# A minibinder for a SocA-like Panacea domain

The surface covered by this 86-residue minibinder was a patchwork of helices and loops, with aromatic and aliphatic side chains among charged ones. It belonged to an antitoxin SocA-like Panacea domain-containing protein from Alphaproteobacteria. All structures and binding outcomes here were predictions, with no experimental measurements behind them.

Target sequence: MTTVSSQTVANAFISLAKQRNKMLTPMQVLKLVYLAHGWTLGYTGKPLIHDKIEAWKYGPVVPALYETIRAYRSAPIPYPVPAPPDEQLSDEQSDMIRRVYNTYENMDGIQLSNLTHQQNTPWDKIYNQGTGDWAGIPDTLIKEFYQKKVAANGEEA

Starting binder: PPPPPSPPDDPPLDFILLFLDELFGGDYDFDELFDFAEDIMDYFSSRGNDEQLRRLQRAKQWGRENRGFKLNDPEFRREFFRRIEQ

Here is the predicted structure of the unmutated complex.
């Protein structure tokens, strides 16, 4: 399974929302991409995106994706964002993104932010009450956290 | 108005304004807004961002004096952010 850009995953979420006559805000897109990466690590042991993930004040952020979408501010994103032209999602990757969308589709950006910056999350371990502000969140921490969540939910699969 | 300039080595300032803006679109009340503003002011203080701290202090004070608005009133949102973004 080959990693892809965060923008390619973002566009998959934007497309799913559009199919349901919905649009996503930049905050929702940022958090959904992070969650898709986390669940992919949890279920497969392999990363979804190759972009760096950092611990910011209000949770994990993919800075490359933020730079791409920040001009929208809090307004819903109506069209696909610029992404590398030659990336293709595998069927497994597309299925994971759809499952993540279905799980979180009714949460707004604030709710998703709150979910991802709780105590004992990968974000919390790096942010460390502010001393790790702007530091990278390694995939190993994200994987450990989501593998634990998969083990808790594995009886549901 | 466009978001404040945010150099690549300080992107959380721009992100915090985006996060604050999204709060106005939800089911939040004035107490939650002011608690959130205070949390951001503590963050700005810890980072030495004195100009942003003063702007948010001004917006918060104006908001406390103007609780006659509903929080989701577009005029309240515009006036609150005007004091941050000037």
């Amino acid at each position: 399974m080959t990693t892809v850009s965060s923008q390619t995953v973002a566009n998959a979420f934007i497309s799913l929302a559009k199919q349901r006559n919905k649009m996503l805000t930049p905050m929702q897109v940022l958090k959904l991409v992070y969650l898709a990466h986390g669940w992919t690590l949890g279920y497969t042991g392999k990363p979804l995106i190759h972009d760096k993930i950092e611990a910011w004040k209000y949770g994990p952020v993919v800075p490359a994706l933020y730079e791409t979408i920040r001009a929208y501010r809090s307004a819903p994103i109506p069209y696909p964002v610029p992404a590398p032209p030659d990336e293709q999602l595998s069927d497994e990757q597309s299925d994971m993104i759809r499952r993540v969308y279905n799980t979180y589709e009714n949460m707004d950006g604030i709710q998703l932010s709150n979910l991802t910056h709780q105590q004992n999350t990968p974000w919390d371990k790096i942010y460390n009450q502010g001393t790790g502000d702007w530091a990278g969140i390694p995939d190993t921490l994200i994987k450990e956290f989501y593998q634990k969540k998969v083990a808790a939910n594995g009886e549901e699969a | 108005p466009p978001p404040p300039p945010s150099p690549p080595d300080d992107p959380p300032l721009d992100f915090i304004l985006l996060f604050l803006d999204e709060l106005f679109g939800g089911d939040y009340d004035f107490d939650e807004l002011f608690d959130f503003a205070e949390d951001i002011m503590d963050y700005f203080s810890s980072r030495g961002n004195d100009e942003q701290l003063r702007r948010l202090q001004r917006a918060k004070q104006w908001g406390r004096e103007n609780r006659g608005f509903k929080l989701n009133d577009p005029e309240f949102r515009r006036e609150f952010f005007r004091r941050i973004e000037q």

The binder's first helix laid Phe15, Leu18 and Phe19 around target Met27, while its second faced target Lys57, Tyr58 and Asp133. Each mutant was built on, and compared with, the baseline, the best design up to that point. Target residues are marked as such; all others are the binder's.

## 1. p.Asp10Trp/p.Pro12Ile/p.Leu17Glu

Following p.Asp10Trp/p.Pro12Ile/p.Leu17Glu, the binder was predicted to bind far less tightly than the baseline. Of these first-helix residues, only Pro12 had held a steady contact, against target Trp134. The mutant could not be placed reliably, and no single replacement could be blamed.

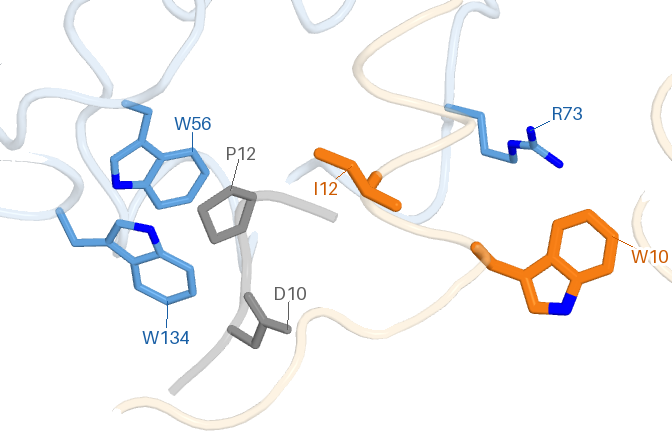
p.Pro12Ile and p.Asp10Trp overlaid on the baseline pose, with old side chains gray, new ones orange, and target Trp56, Arg73 and Trp134 blue. In every panel, a dashed line is a polar contact in that particular model; a bond that most other predictions lack is treated as absent in the text.

## 2. p.Tyr28Phe

With p.Tyr28Phe, predicted affinity fell sharply. Tyr28, in a loop, had rested against target Ile110. Phenylalanine kept the ring but gave no dependable complex, suggesting a role for the hydroxyl that this nonpolar contact did not explain.

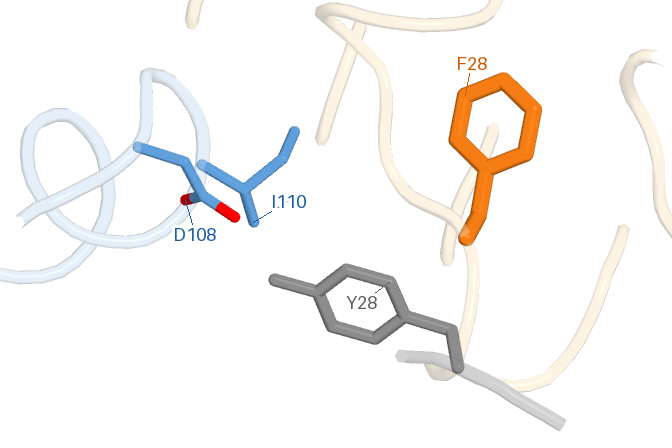
p.Tyr28Phe overlaid on the baseline pose, beside target Asp108 and Ile110.

## 3. p.Asp10Trp/p.Leu18Asp/p.Phe81Gln

The binder bearing p.Asp10Trp/p.Leu18Asp/p.Phe81Gln engaged the target far less tightly in the prediction, with no trustworthy pose. Leu18 had lain against target Met27 and Arg73, and Phe81 had grazed that arginine. A carboxylate beside methionine was a plausible liability, although it was not tested alone.

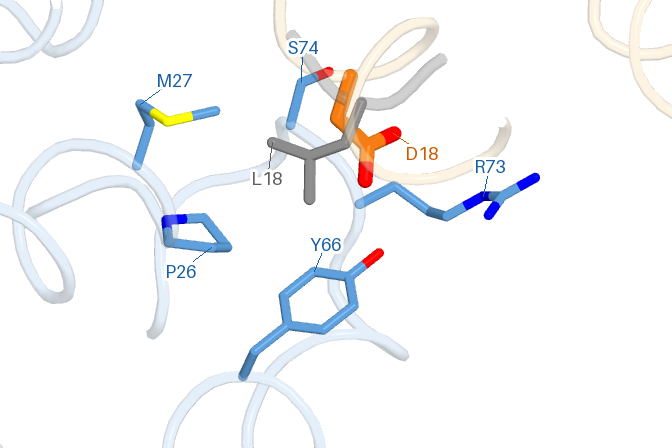
p.Leu18Asp among target Pro26, Met27, Tyr66, Arg73 and Ser74.

## 4. p.Tyr28Met

After p.Tyr28Met, the binder was expected to bind less tightly. Methionine did not maintain the contact with target Ile110, and Ile16 parted from target Lys57. The loss was milder than with phenylalanine, but neither nonpolar substitute matched tyrosine.

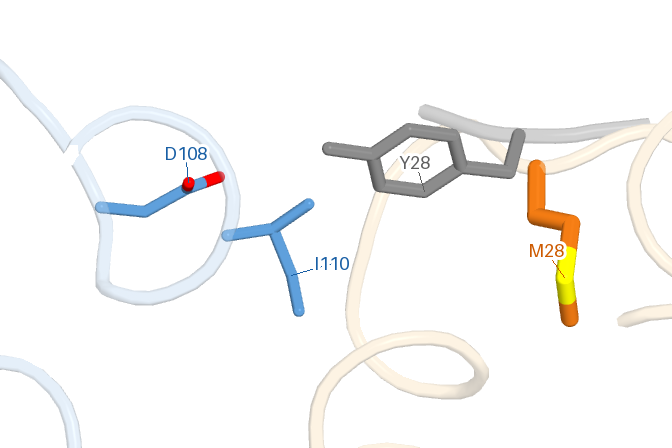
p.Tyr28Met near target Asp108 and Ile110.

## 5. p.Arg77Gln

With p.Arg77Gln, computed affinity decreased. Arg77, in the fourth helix, had hydrogen-bonded to target Ser74, whereas the shorter, neutral glutamine found no lasting partner. The binder also shifted, and Phe19 left target Ser113, so the cost may have extended beyond the missing bond.

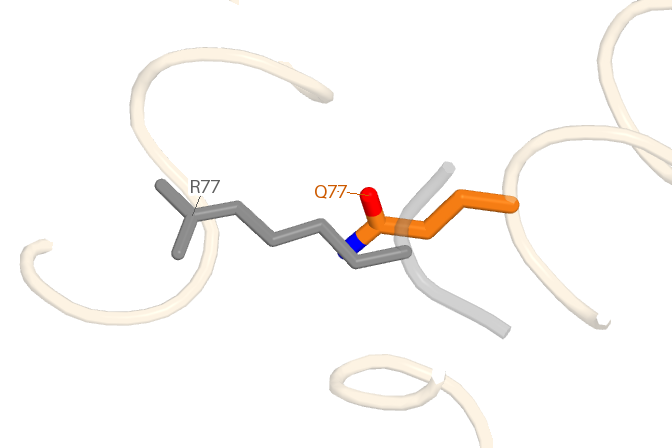
p.Arg77Gln, with the old binder overlaid on the new pose and no target residue close enough to draw.

## 6. p.Asp10Glu

The binder bearing p.Asp10Glu was modelled as engaging the target about as tightly as the baseline, which was retained. Neither acid made a persistent contact. Elsewhere, Phe36 reached target Ile110 while Pro12 lost target Trp134.

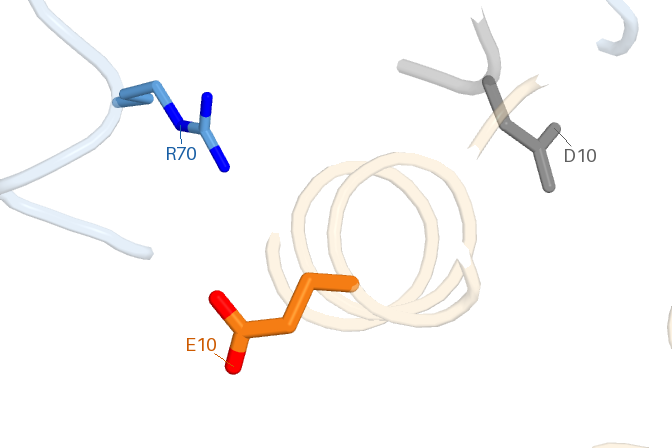
p.Asp10Glu near target Arg70, with the old binder overlaid on the new pose.

## 7. p.Phe81Tyr

Following p.Phe81Tyr, the binder was predicted to bind far less tightly, and its placement became uncertain. Phe81, in the fourth helix, had only brushed target Arg73. That contact did not explain why an added hydroxyl cost so much.

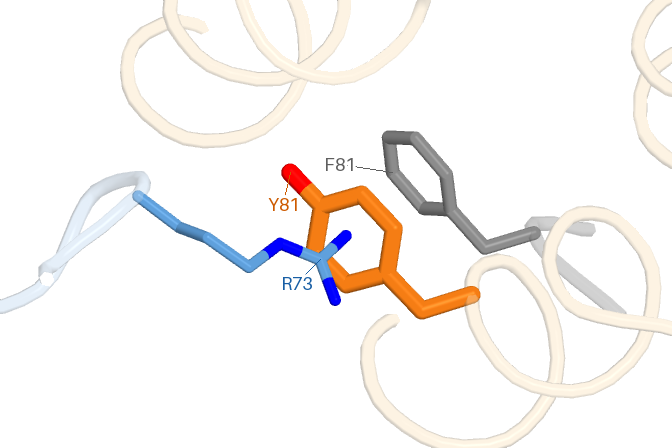
p.Phe81Tyr beside target Arg73.

## 8. p.Tyr28Phe/p.Tyr43His/p.Arg77Ala

With p.Tyr28Phe/p.Tyr43His/p.Arg77Ala, expected affinity dropped steeply and no reliable complex emerged. Tyr43, in the second helix, had leaned on target Lys57 and hydrogen-bonded to target Asp133. Alanine could not reproduce Arg77's bond to target Ser74. Since p.Tyr28Phe alone had been very damaging, the histidine's effect remained unknown.

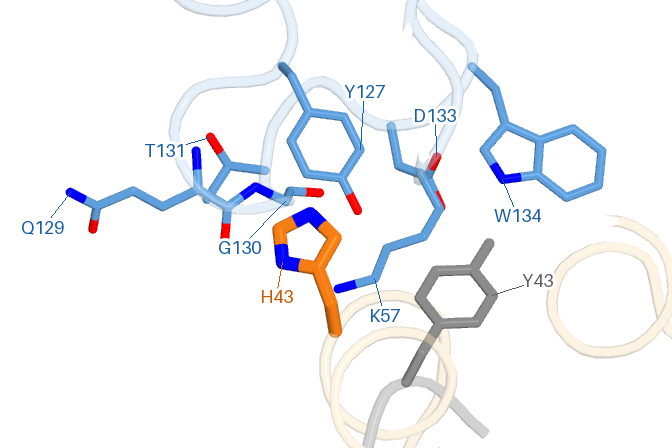
p.Tyr43His overlaid on the baseline pose, near target Lys57, Tyr127, Asp133 and Trp134.

## 9. p.Pro8Val/p.Asp10Met/p.Arg77Ile

The binder bearing p.Pro8Val/p.Asp10Met/p.Arg77Ile engaged the target far less tightly in the model, without a credible pose. Pro8 and Asp10 had no stable partners. Isoleucine could not hydrogen-bond to target Ser74, echoing the glutamine mutant, but its share of the loss was not isolated.

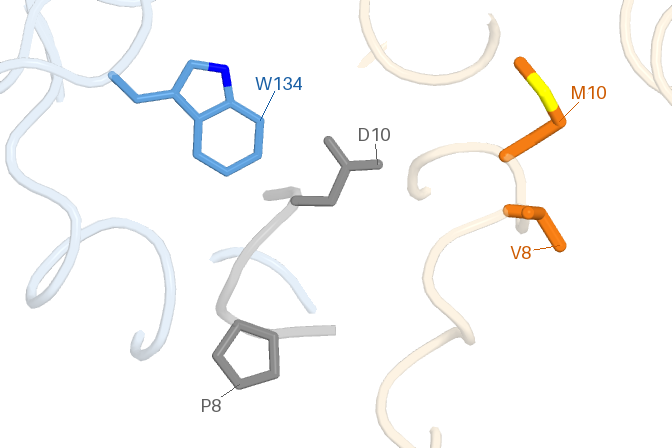
p.Pro8Val and p.Asp10Met overlaid on the baseline pose, near target Trp134.

## 10. p.Pro11Ile

After p.Pro11Ile, the binder was predicted to bind more tightly, and it became the baseline. Pro11 had sat against target Trp134; isoleucine lightly touched target Trp56, Lys57, Tyr58 and Trp134. Leu18 gained target Pro26, although Ile16 lost target Lys57 and Tyr58, and Glu22 approached the like charge of target Asp108. Removing proline's backbone constraint may have let the first helix settle differently.

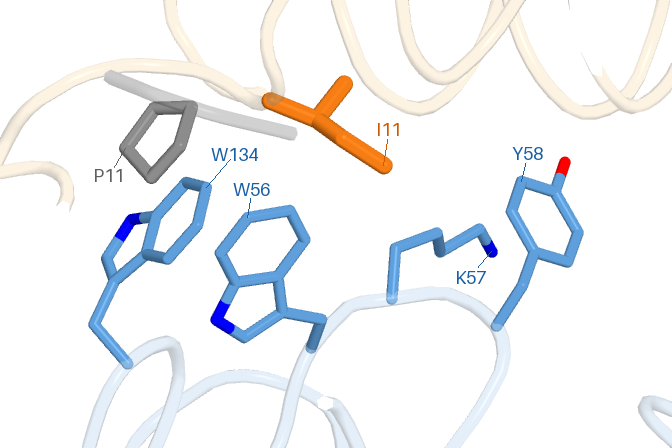
p.Pro11Ile near target Trp56, Lys57, Tyr58 and Trp134, with the old binder overlaid on the new pose.

## 11. p.Phe15Leu/p.Leu18Lys/p.Leu23Phe

With p.Phe15Leu/p.Leu18Lys/p.Leu23Phe, computed affinity plunged and the binding mode was unresolved. Phe15 had nestled among target Met27, Trp56, Val61 and Tyr66, Leu18 against target Pro26, Tyr66 and Arg73, and Leu23 against target Ile110. Losing the ring, putting a positive charge near arginine, or adding bulk could each have contributed.

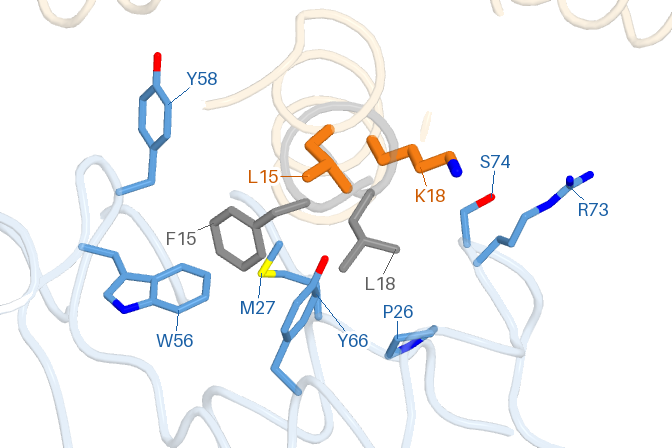
p.Phe15Leu and p.Leu18Lys overlaid on the baseline pose, among target Pro26, Met27, Trp56, Tyr66 and Arg73.

## 12. p.Pro12Phe

The binder bearing p.Pro12Phe was predicted to engage the target far less tightly. Pro12 had touched target Trp56 and Trp134. A phenyl ring might suit such neighbours, yet on this baseline it yielded no convincing pose, and the contacts did not reveal why.

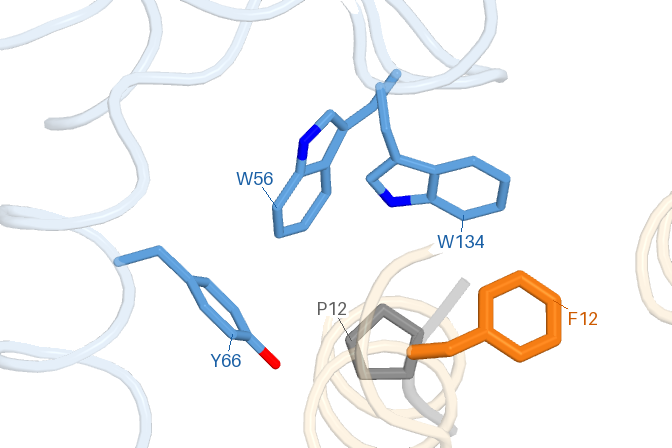
p.Pro12Phe beside target Trp56, Tyr66 and Trp134.

## 13. p.Phe19Leu

Following p.Phe19Leu, the binder was expected to bind more tightly, and the replacement was carried forward. Leucine kept phenylalanine's contacts with target Met27, Tyr58 and Ile110, giving up only target Ser113. The smaller side chain perhaps fitted this hydrophobic patch more easily.

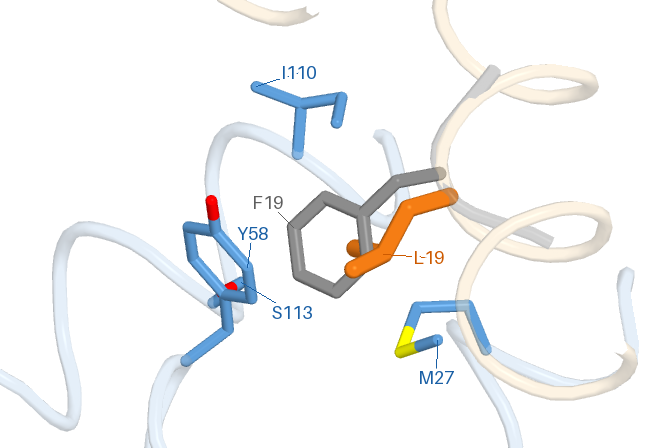
p.Phe19Leu among target Met27, Tyr58, Ile110 and Ser113.

## 14. p.Pro8Lys/p.Pro12Phe/p.Phe15Tyr

With p.Pro8Lys/p.Pro12Phe/p.Phe15Tyr, predicted affinity increased, and all three replacements entered the baseline. Lys8 touched target Trp134, as Pro8 by then had. Position 12 exchanged target Trp56 and Tyr66 for target Lys57, Tyr58 and Trp134. Ile11 left target Tyr58 for target Trp56 and Tyr66, making a backbone hydrogen bond to the latter.

Tyr15 preserved phenylalanine's contacts and added a hydrogen bond to target Lys31, a natural partner for a hydroxyl. Credit could not be apportioned, but Phe12, so costly before, evidently depended on its companions or on the newly acquired Leu19.

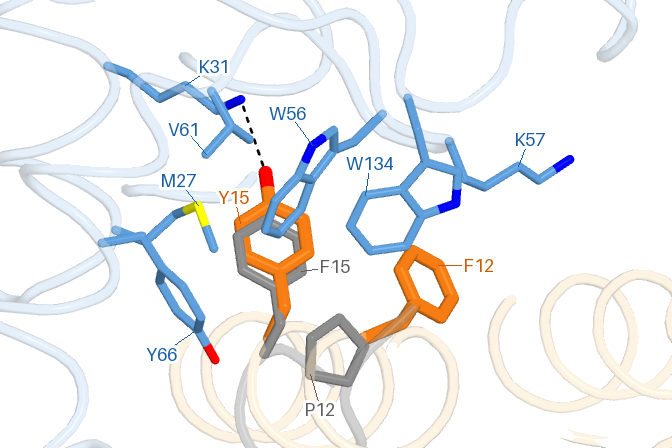
p.Phe15Tyr and p.Pro12Phe among target Met27, Lys31, Trp56, Lys57, Val61, Tyr66 and Trp134.

## 15. p.Glu22Gln/p.Phe36Gln/p.Asp39Tyr

The binder bearing p.Glu22Gln/p.Phe36Gln/p.Asp39Tyr engaged the target far less tightly in the prediction and could not be positioned with confidence. Glu22 had hydrogen-bonded to target Thr25 and the backbone of target Gly109. Phe36 and Asp39 had held target Tyr58 by nonpolar contact and hydrogen bonding, respectively, and Asp39 had formed a salt bridge with target Lys57. Any relief from removing a charge near target Asp108 was apparently outweighed.

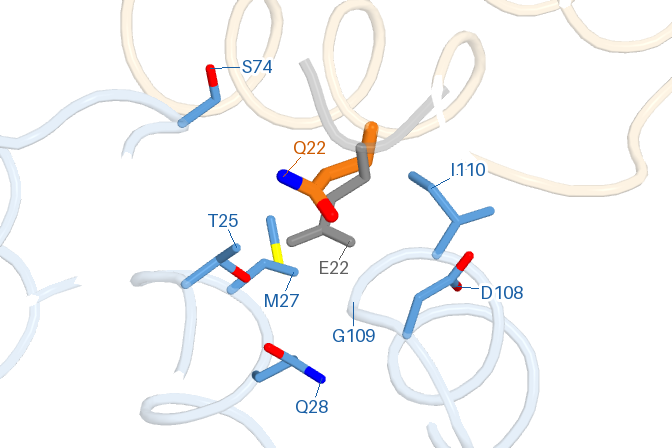
p.Glu22Gln near target Thr25, Met27, Asp108, Gly109 and Ile110.

## 16. p.Asp14Glu/p.Glu22Asp/p.Ile40Thr

After p.Asp14Glu/p.Glu22Asp/p.Ile40Thr, the binder was predicted to bind more tightly, and the set was kept. Glu14 preserved the salt bridge to target Arg70. The shorter Asp22 retained the bonds to target Thr25 and Gly109 while withdrawing from target Met27, Ile110 and the negatively charged Asp108. Thr40 hydrogen-bonded to target Tyr58, where isoleucine had offered nonpolar contact.

Leu17 reached target Arg73, while Asp21 and Arg77 lost their bonds to target Ser74, which were therefore dispensable here. Reduced repulsion and new hydrogen bonding may both have helped, though neither was isolated.

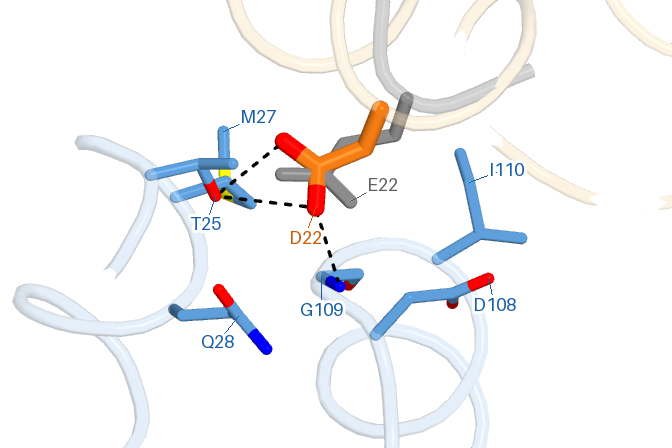
p.Glu22Asp near target Thr25, Met27, Asp108, Gly109 and Ile110.

## What the target favored

Mutant 16 was the best design, with a confidently modelled interface and far stronger predicted binding than the starting binder.

Final binder: PPPPPSPKDDIFLEYILLLLDDLFGGDYDFDELFDFAEDTMDYFSSRGNDEQLRRLQRAKQWGRENRGFKLNDPEFRREFFRRIEQ

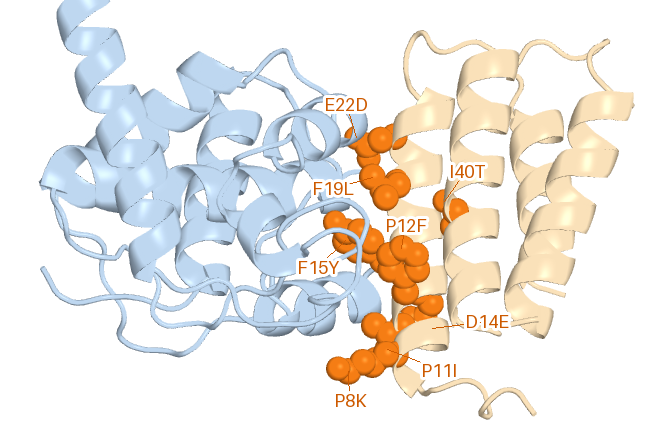
The final complex, with the target pale blue, the binder pale orange, and side chains differing from the start as orange spheres.

The predictions favored a largely hydrophobic first helix: Ile11 against target Tyr66, leucines at 18 and 19 around target Met27, and, in the final context, Phe12 beside the target's tryptophans and Tyr15 reaching target Lys31. Acids flanked this core, with Glu14 at target Arg70 and a short Asp22 at target Thr25, clear of target Asp108. Phe36, Asp39 and Thr40 gripped target Lys57 and Tyr58, while Tyr43 and Arg47 met target Asp133. Position 28 favored tyrosine, which in the final model hydrogen-bonded to target Asp108.

The predictions argued against replacing Tyr28 with nonpolar residues, shortening Arg77, adding a hydroxyl to Phe81, or introducing Phe12 without its supporting replacements. Charge at position 18 and loss of the acid at 39 also appeared unfavorable, although both were seen only in combinations.